# Substitutions in a minibinder against a Eubacteriales transposase-family protein

The target was a Eubacteriales protein annotated as "Transposase and inactivated derivatives".

Target sequence: MKRKRNFKEQLIQEAQEVGNTLSVARRHGVSPKTLYRWIQDCKHKAWEETAADAKKVTAYIPSPQEFRKMEKENNTLKKLLGEKDLEIAILRDLVKKTRPGFLTE

Starting binder sequence: GGEDLEEEIFIGKKQLKSSFIERIELMLELVELNKDSNDHYDEYVEIYISLQDLKDEIKHMPVEDVSEDIDDEIEELKDALMKLIKDSQ

Co-folded model of the target and the binder:
């Protein structure tokens, strides 16, 4: 069965009223990232539903400038994650070399 | 469209936060392994406290606030720890 639509709308409303997305998500067993995404989708849909608004766009689409900014941020994140994975591997190796007697107990 | 990219960025920041915490935990382990057997004990304790404070700050940080500036702070403490380990040999 598909996900409950009233549940999604209920959590969005509660998060907006309480002002603390993390606490609402945890209370209802939903990941904070999922609830945050639902709230952002809701903001974009409300913007689109302003039917008399001359600035109406056809769908949720960031501007070209916003999209390029997000792409640069995402590319930077991917680079950082790769670098930190290597640093973690190096630190793990150093810890292992420092405590071979610890592992044997 | 743009919501897929937003989700990817959020997941990336969540992964980066976890990687920051893991790096700090490894450095805390290095401190424990080295502090008891040398003349630099007080210096190891200072680094330990700084690492614990930074780890707690990161743990309570919203995913959206995770940034490269946090990496710089971790690198400073890593450099200090590596220098102390070298000086202890």

All structures and binding outcomes described here were predicted by computer, not measured.

## Mutant 1: Glu8Trp and Leu26Ile

Glu8Trp and Leu26Ile, both in binder helix 1, reduced predicted binding, so the starting design remained the baseline. Glu8 had hydrogen-bonded to target Asn74 and formed a salt bridge with target Lys78, whereas tryptophan only grazed Asn74. Ile26 kept leucine's contacts with target Ile88, Leu91 and Arg92. The bulky indole or the β-branched isoleucine, a poorer helix former than leucine, may have been responsible.

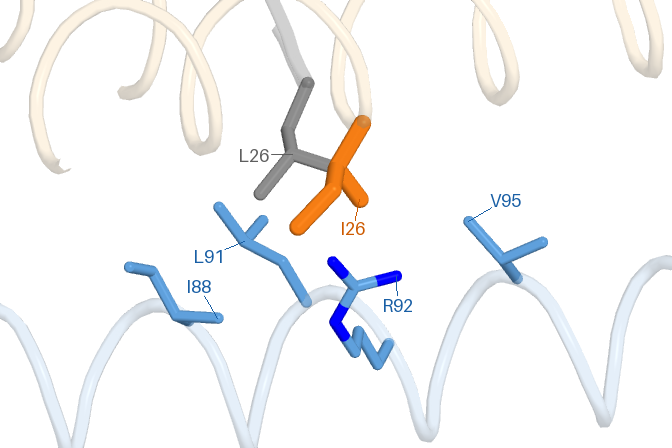
Leu26Ile beside target Ile88, Leu91, Arg92 and Val95, with the old side chain gray, the new one orange and target residues blue. Dashes in these pictures mark polar contacts in a single prediction; the discussion ignores those that don't recur across predictions.

## Mutant 2: Gly2Pro and Met82Phe

Gly2Pro in helix 1 and Met82Phe in helix 3 left predicted binding essentially unchanged and were not kept. Proline rested against target Pro62 and Phe67, where glycine had offered little. Phe82 retained methionine's contact with target Leu94 and also reached Leu91. Extra hydrophobic contact at the two ends of the interface brought no evident benefit.

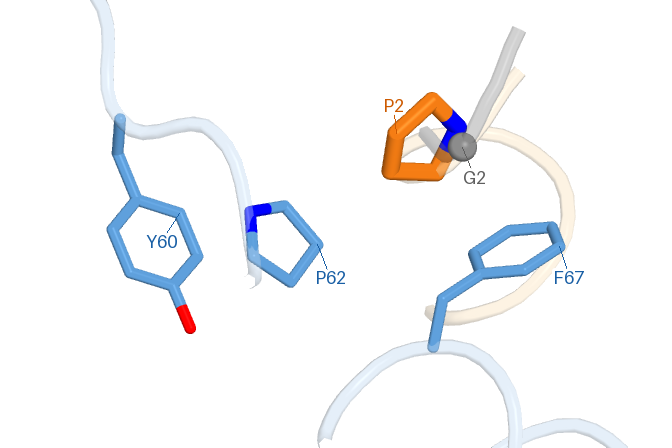
Gly2Pro with target Tyr60, Pro62 and Phe67.

## Mutant 3: Glu6Pro, Phe10Tyr and Leu33Glu

Glu6Pro, Phe10Tyr and Leu33Glu, all in helix 1, were together predicted to be severely damaging and were discarded. The mutant could not be placed reliably on the target. Previously, Glu6 had touched target Met70, Leu33 had lain against target Thr98 and Arg99, and Phe10 had lacked a consistent partner. Proline may have disrupted the helix's backbone hydrogen bonds, or glutamate may have replaced leucine's packing poorly.

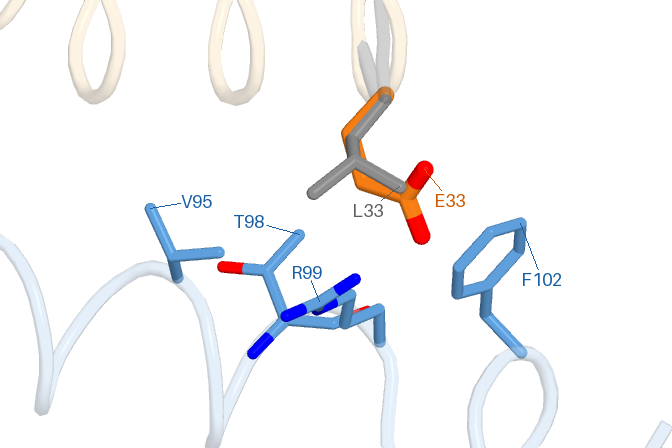
Leu33Glu, overlaid on the earlier design's pose, with target Val95, Thr98, Arg99 and Phe102.

## Mutant 4: Gly12Asn and Lys78Arg

With Gly12Asn in helix 1 and Lys78Arg in helix 3, the binder outperformed the baseline in silico and replaced it. Gly12 had hardly reached target Leu77 and Leu81. Asparagine packed against both and hydrogen-bonded to target Asn74. Binder Lys78 had made no stable contact, but arginine formed a salt bridge with target Glu87. Both substitutions gave an underused position a complementary partner, so either could explain the gain.

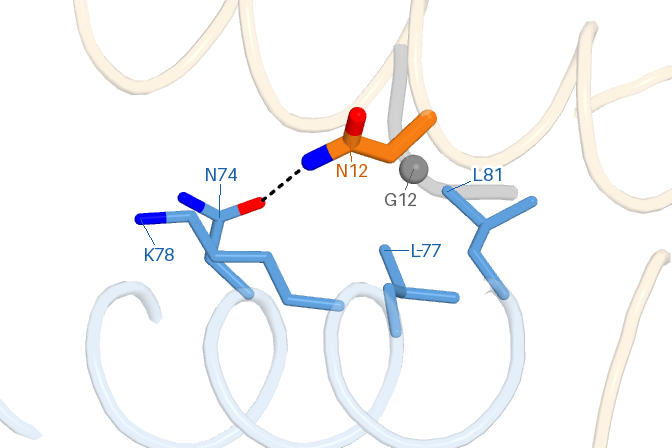
Gly12Asn among target Asn74, Leu77, Lys78 and Leu81.

## Mutant 5: Met61Leu and Asp71Tyr

Met61Leu in a loop and Asp71Tyr in helix 3 were predicted to be tolerated, without advantage, and the baseline stood. Binder position 61 engaged nothing on the target either way. Tyr71 gave up aspartate's salt bridge to target Lys84 but gained packing with Leu80 and a hydrogen bond to Glu83, plausibly an even trade.

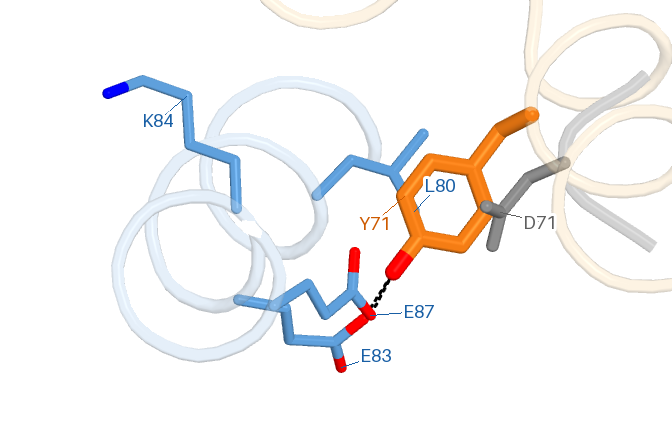
Asp71Tyr with target Leu80, Glu83, Lys84 and Glu87.

## Mutant 6: Met61Leu and Glu64Ser

The loop substitutions Met61Leu and Glu64Ser made no appreciable difference to predicted binding, and this mutant was set aside. Although the binder shifted on the target, neither position made lasting contact before or after, consistent with the neutral result.

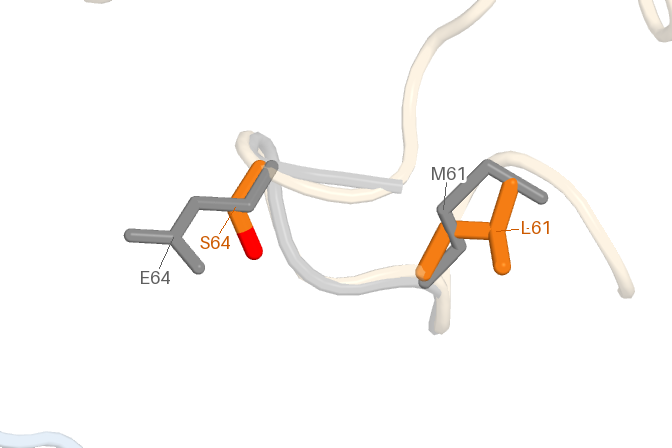
Glu64Ser and Met61Leu, with the old binder overlaid on the new pose and no target residue near enough to draw.

## Mutant 7: Glu6Ala, Ser19Lys and Glu64Ser

Combining Glu6Ala and Ser19Lys in helix 1 with Glu64Ser in the loop improved predicted binding, and all three were carried forward. Ser19 had only brushed target Lys84 and Ile88. Lysine stretched along target Leu81, Lys84 and Ile88 and formed a salt bridge with Asp85, using both its hydrocarbon stem and its charged tip.

Ala6 lost most of glutamate's contact with target Lys33 and Met70, and Ser64 had no steady partner. Lys19 seemed the likeliest contributor, though it was not tested alone and the pose also moved.

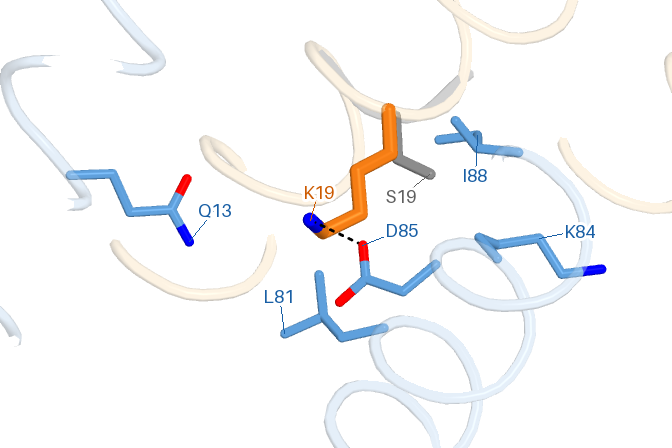
Ser19Lys with target Leu81, Lys84, Asp85 and Ile88, the old binder overlaid on the new pose.

## Mutant 8: Lys14Ala and Glu29Asp

After Lys14Ala and Glu29Asp in helix 1, predicted binding was about the same, and neither was retained. Binder position 14 had no regular target contact in either form. Asp29, though a methylene shorter than glutamate, preserved both the packing on target Val95 and the salt bridge to Arg99.

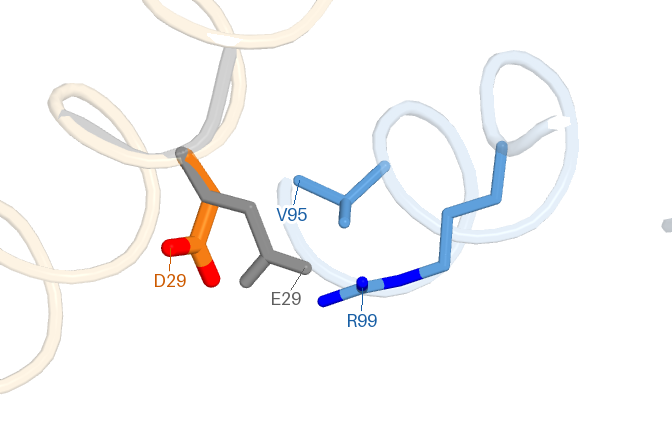
Glu29Asp with target Val95 and Arg99, the old binder overlaid on the new pose.

## Mutant 9: Lys13Ile and Glu68Gln

Lys13Ile in helix 1 and Glu68Gln in helix 3 roughly matched the baseline in silico and were not adopted. Isoleucine still touched target Leu77 but lost lysine's salt bridge to target Glu73, while Gln68 let go of target Leu80. The pose shifted, pairing binder Asp4 with target Lys33 and breaking binder Arg78's bridge to target Glu87. Gains and losses may have cancelled.

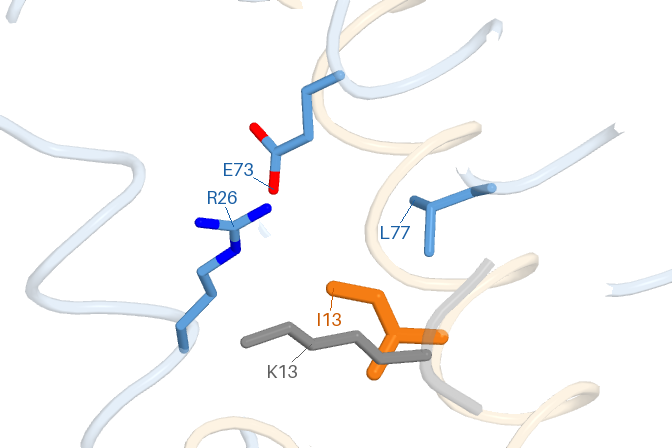
Lys13Ile with target Arg26, Glu73 and Leu77, the old binder overlaid on the new pose.

## Mutant 10: Glu8Arg and Glu75Leu

Glu8Arg in helix 1 and Glu75Leu in helix 3 were predicted to be neutral, leaving the baseline in place. In a shifted pose, Arg8 lacked glutamate's hydrogen bond to target Asn74 and salt bridge to target Lys78. Leu75 gave up a bridge to target Lys84 but also removed a negative charge near target Glu87. These polar interactions apparently had little net value, perhaps because water competes for exposed charges.

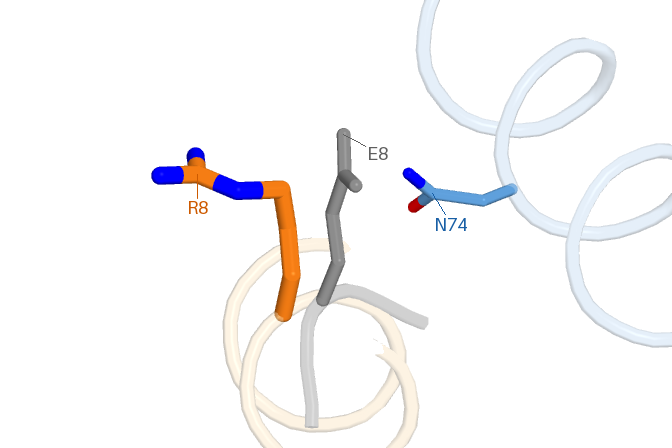
Glu8Arg beside target Asn74, the old binder overlaid on the new pose.

## Mutant 11: Lys13Tyr, Lys19Trp and Glu68His

Lys13Tyr and Lys19Trp in helix 1, with Glu68His in helix 3, sharply reduced predicted binding and were dropped. Tyr13 exchanged the salt bridge to target Glu73 for a hydrogen bond, and His68 stayed against target Leu80. Trp19 touched the same residues as lysine but could not pair with the charge of target Asp85.

Since mutant 9 had tolerated losing the bridge at position 13, suspicion fell mainly on position 19, although the added aromatic bulk at the other positions could also have mattered.

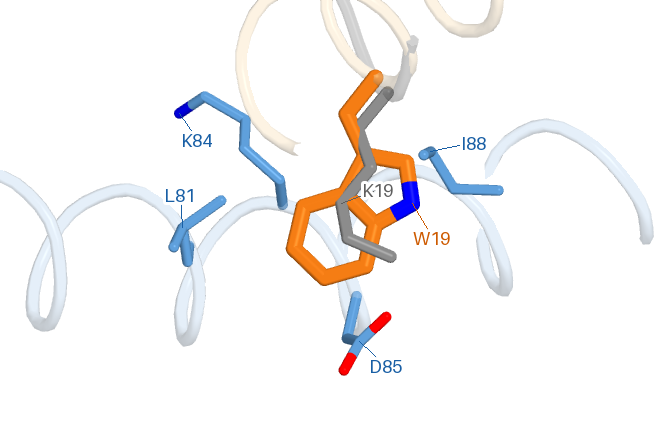
Lys19Trp with target Leu81, Lys84, Asp85 and Ile88, the old binder overlaid on the new pose.

## Mutant 12: Phe10Gly and Glu22Met

The helix 1 pair Phe10Gly and Glu22Met was tolerated in silico but offered no gain and was not kept. Binder position 10 remained without a stable target contact. Met22 still leaned on target Ile88 but lost glutamate's salt bridge to Arg92, suggesting that this bridge was dispensable.

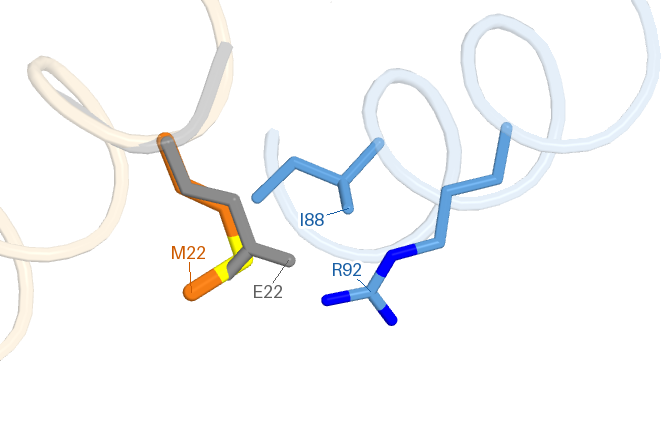
Glu22Met with target Ile88 and Arg92, the old binder overlaid on the new pose.

## Mutant 13: Lys13Glu and Glu29Gln

With Lys13Glu and Glu29Gln in helix 1, predicted binding was effectively unchanged, as was the baseline. Glu13 kept touching target Leu77 and sat near the like-charged target Glu73, but a new salt bridge to target Arg26 may have compensated. Gln29 stayed on target Val95 and replaced the bridge to Arg99 with a hydrogen bond.

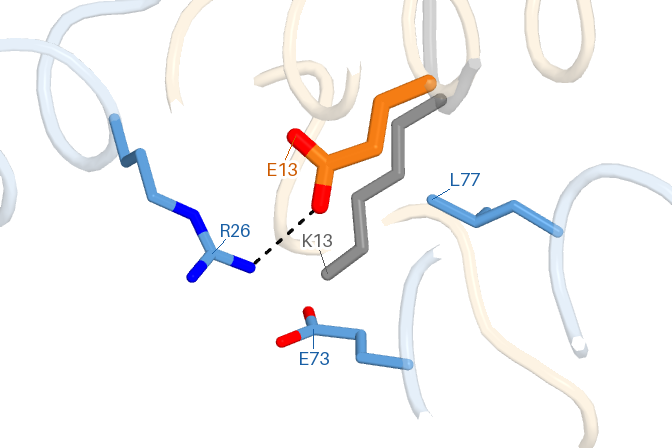
Lys13Glu with target Arg26, Glu73 and Leu77, the old binder overlaid on the new pose.

## Mutant 14: Gly2Ala and Ala6Leu

Gly2Ala and Ala6Leu, early in helix 1, performed on a par with the baseline in silico and went no further. Ala2 settled against target Pro62 and Phe67, and Leu6 against target Met70, where the smaller residues had made only glancing contact. As in mutant 2, more packing at this end seemed to add little.

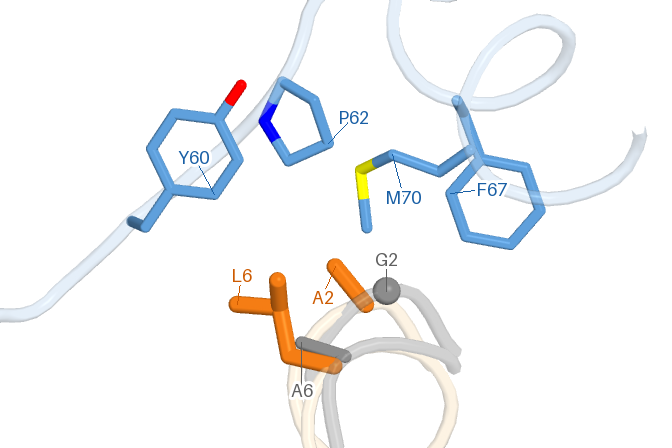
Gly2Ala and Ala6Leu with target Tyr60, Pro62, Phe67 and Met70, the old binder overlaid on the new pose.

## Mutant 15: Glu25Asp, Asp71Phe and Glu75Lys

A mutant carrying Glu25Asp in helix 1 and Asp71Phe and Glu75Lys in helix 3 greatly underperformed in silico and was rejected. Binder Asp71 and Glu75 had both formed salt bridges with target Lys84. In the altered pose, Phe71 merely packed against that lysine, and neither Lys75 nor Asp25 held a target contact.

Each helix 3 acid had been replaced without penalty in mutant 5 or 10. Removing both while adding a positive charge near target Lys84 was therefore a plausible cause, though not an isolated one.

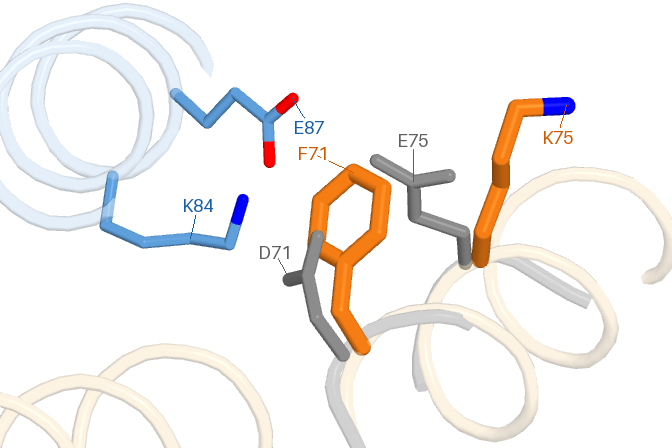
Asp71Phe and Glu75Lys with target Lys84 and Glu87, the old binder overlaid on the new pose.

## Mutant 16: Glu8Gln and Arg23Ser

Glu8Gln and Arg23Ser in helix 1 were jointly predicted to be advantageous and were kept. Gln8 lost the bridge to target Lys78 and scarcely reached Asn74. Ser23 gave up arginine's salt bridge to target Glu87 and most of its packing on Ile88 and Leu91.

The contacts did not readily explain the gain. Arg23 had sat close to target Lys84, so relieved repulsion was possible, but new like-charge pairs appeared too, including binder Arg78 with that same lysine.

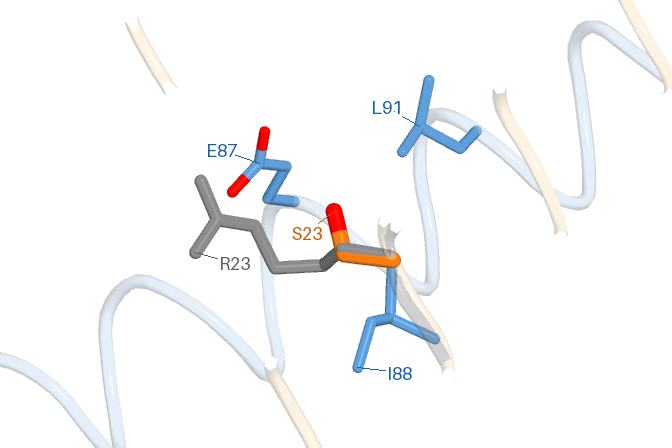
Arg23Ser with target Glu87, Ile88 and Leu91, the old binder overlaid on the new pose.

## The final design and what the target wants

Mutant 16 was the best design overall, with a confidently modelled interface and predicted binding far better than at the start. It carried Glu6Ala, Glu8Gln, Gly12Asn, Ser19Lys, Arg23Ser, Glu64Ser and Lys78Arg.

Final binder sequence: GGEDLAEQIFINKKQLKSKFIESIELMLELVELNKDSNDHYDEYVEIYISLQDLKDEIKHMPVSDVSEDIDDEIEELRDALMKLIKDSQ

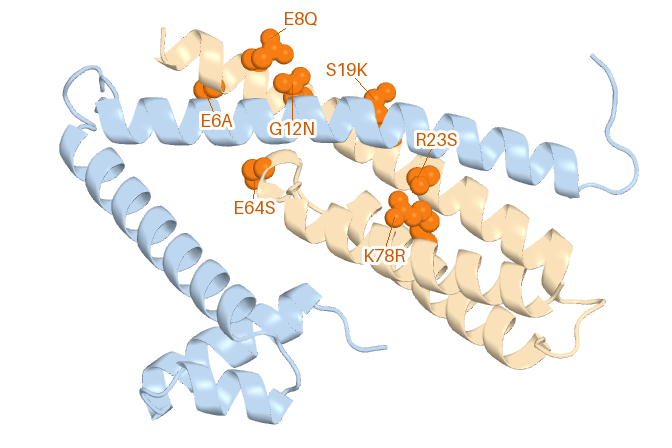
The final complex, with the target pale blue, the binder pale orange and side chains that differ from the start as orange spheres.

The predictions favored a binder whose helix 1 followed the target's hydrophobic stripe from Phe67 to Val95. Binder Leu5, Ile9, Leu16, Leu26, Met27 and Leu30 supplied the nonpolar packing, supported by Phe20, Leu33 and Met82, although most of these were never varied. In the final model, binder Glu57 and Glu73 also paired with target Arg3 and Arg5, and binder Asp69 with target Lys8.

The favored combinations included an amide at binder position 12 for target Asn74, long cationic side chains at 19 and 78 for target Asp85 and Glu87, and a small neutral residue at 23 together with glutamine at 8. Binder positions 13, 22 and 29 accepted changes of charge, and extra hydrophobic contact at 2, 6 or 82 earned nothing.

The predictions argued against proline at binder position 6 with an acid at 33, tryptophan at 8 with isoleucine at 26, tryptophan at 19, and replacing both acids at 71 and 75 near target Lys84. Each preference came from combined substitutions, so none was established for a single residue.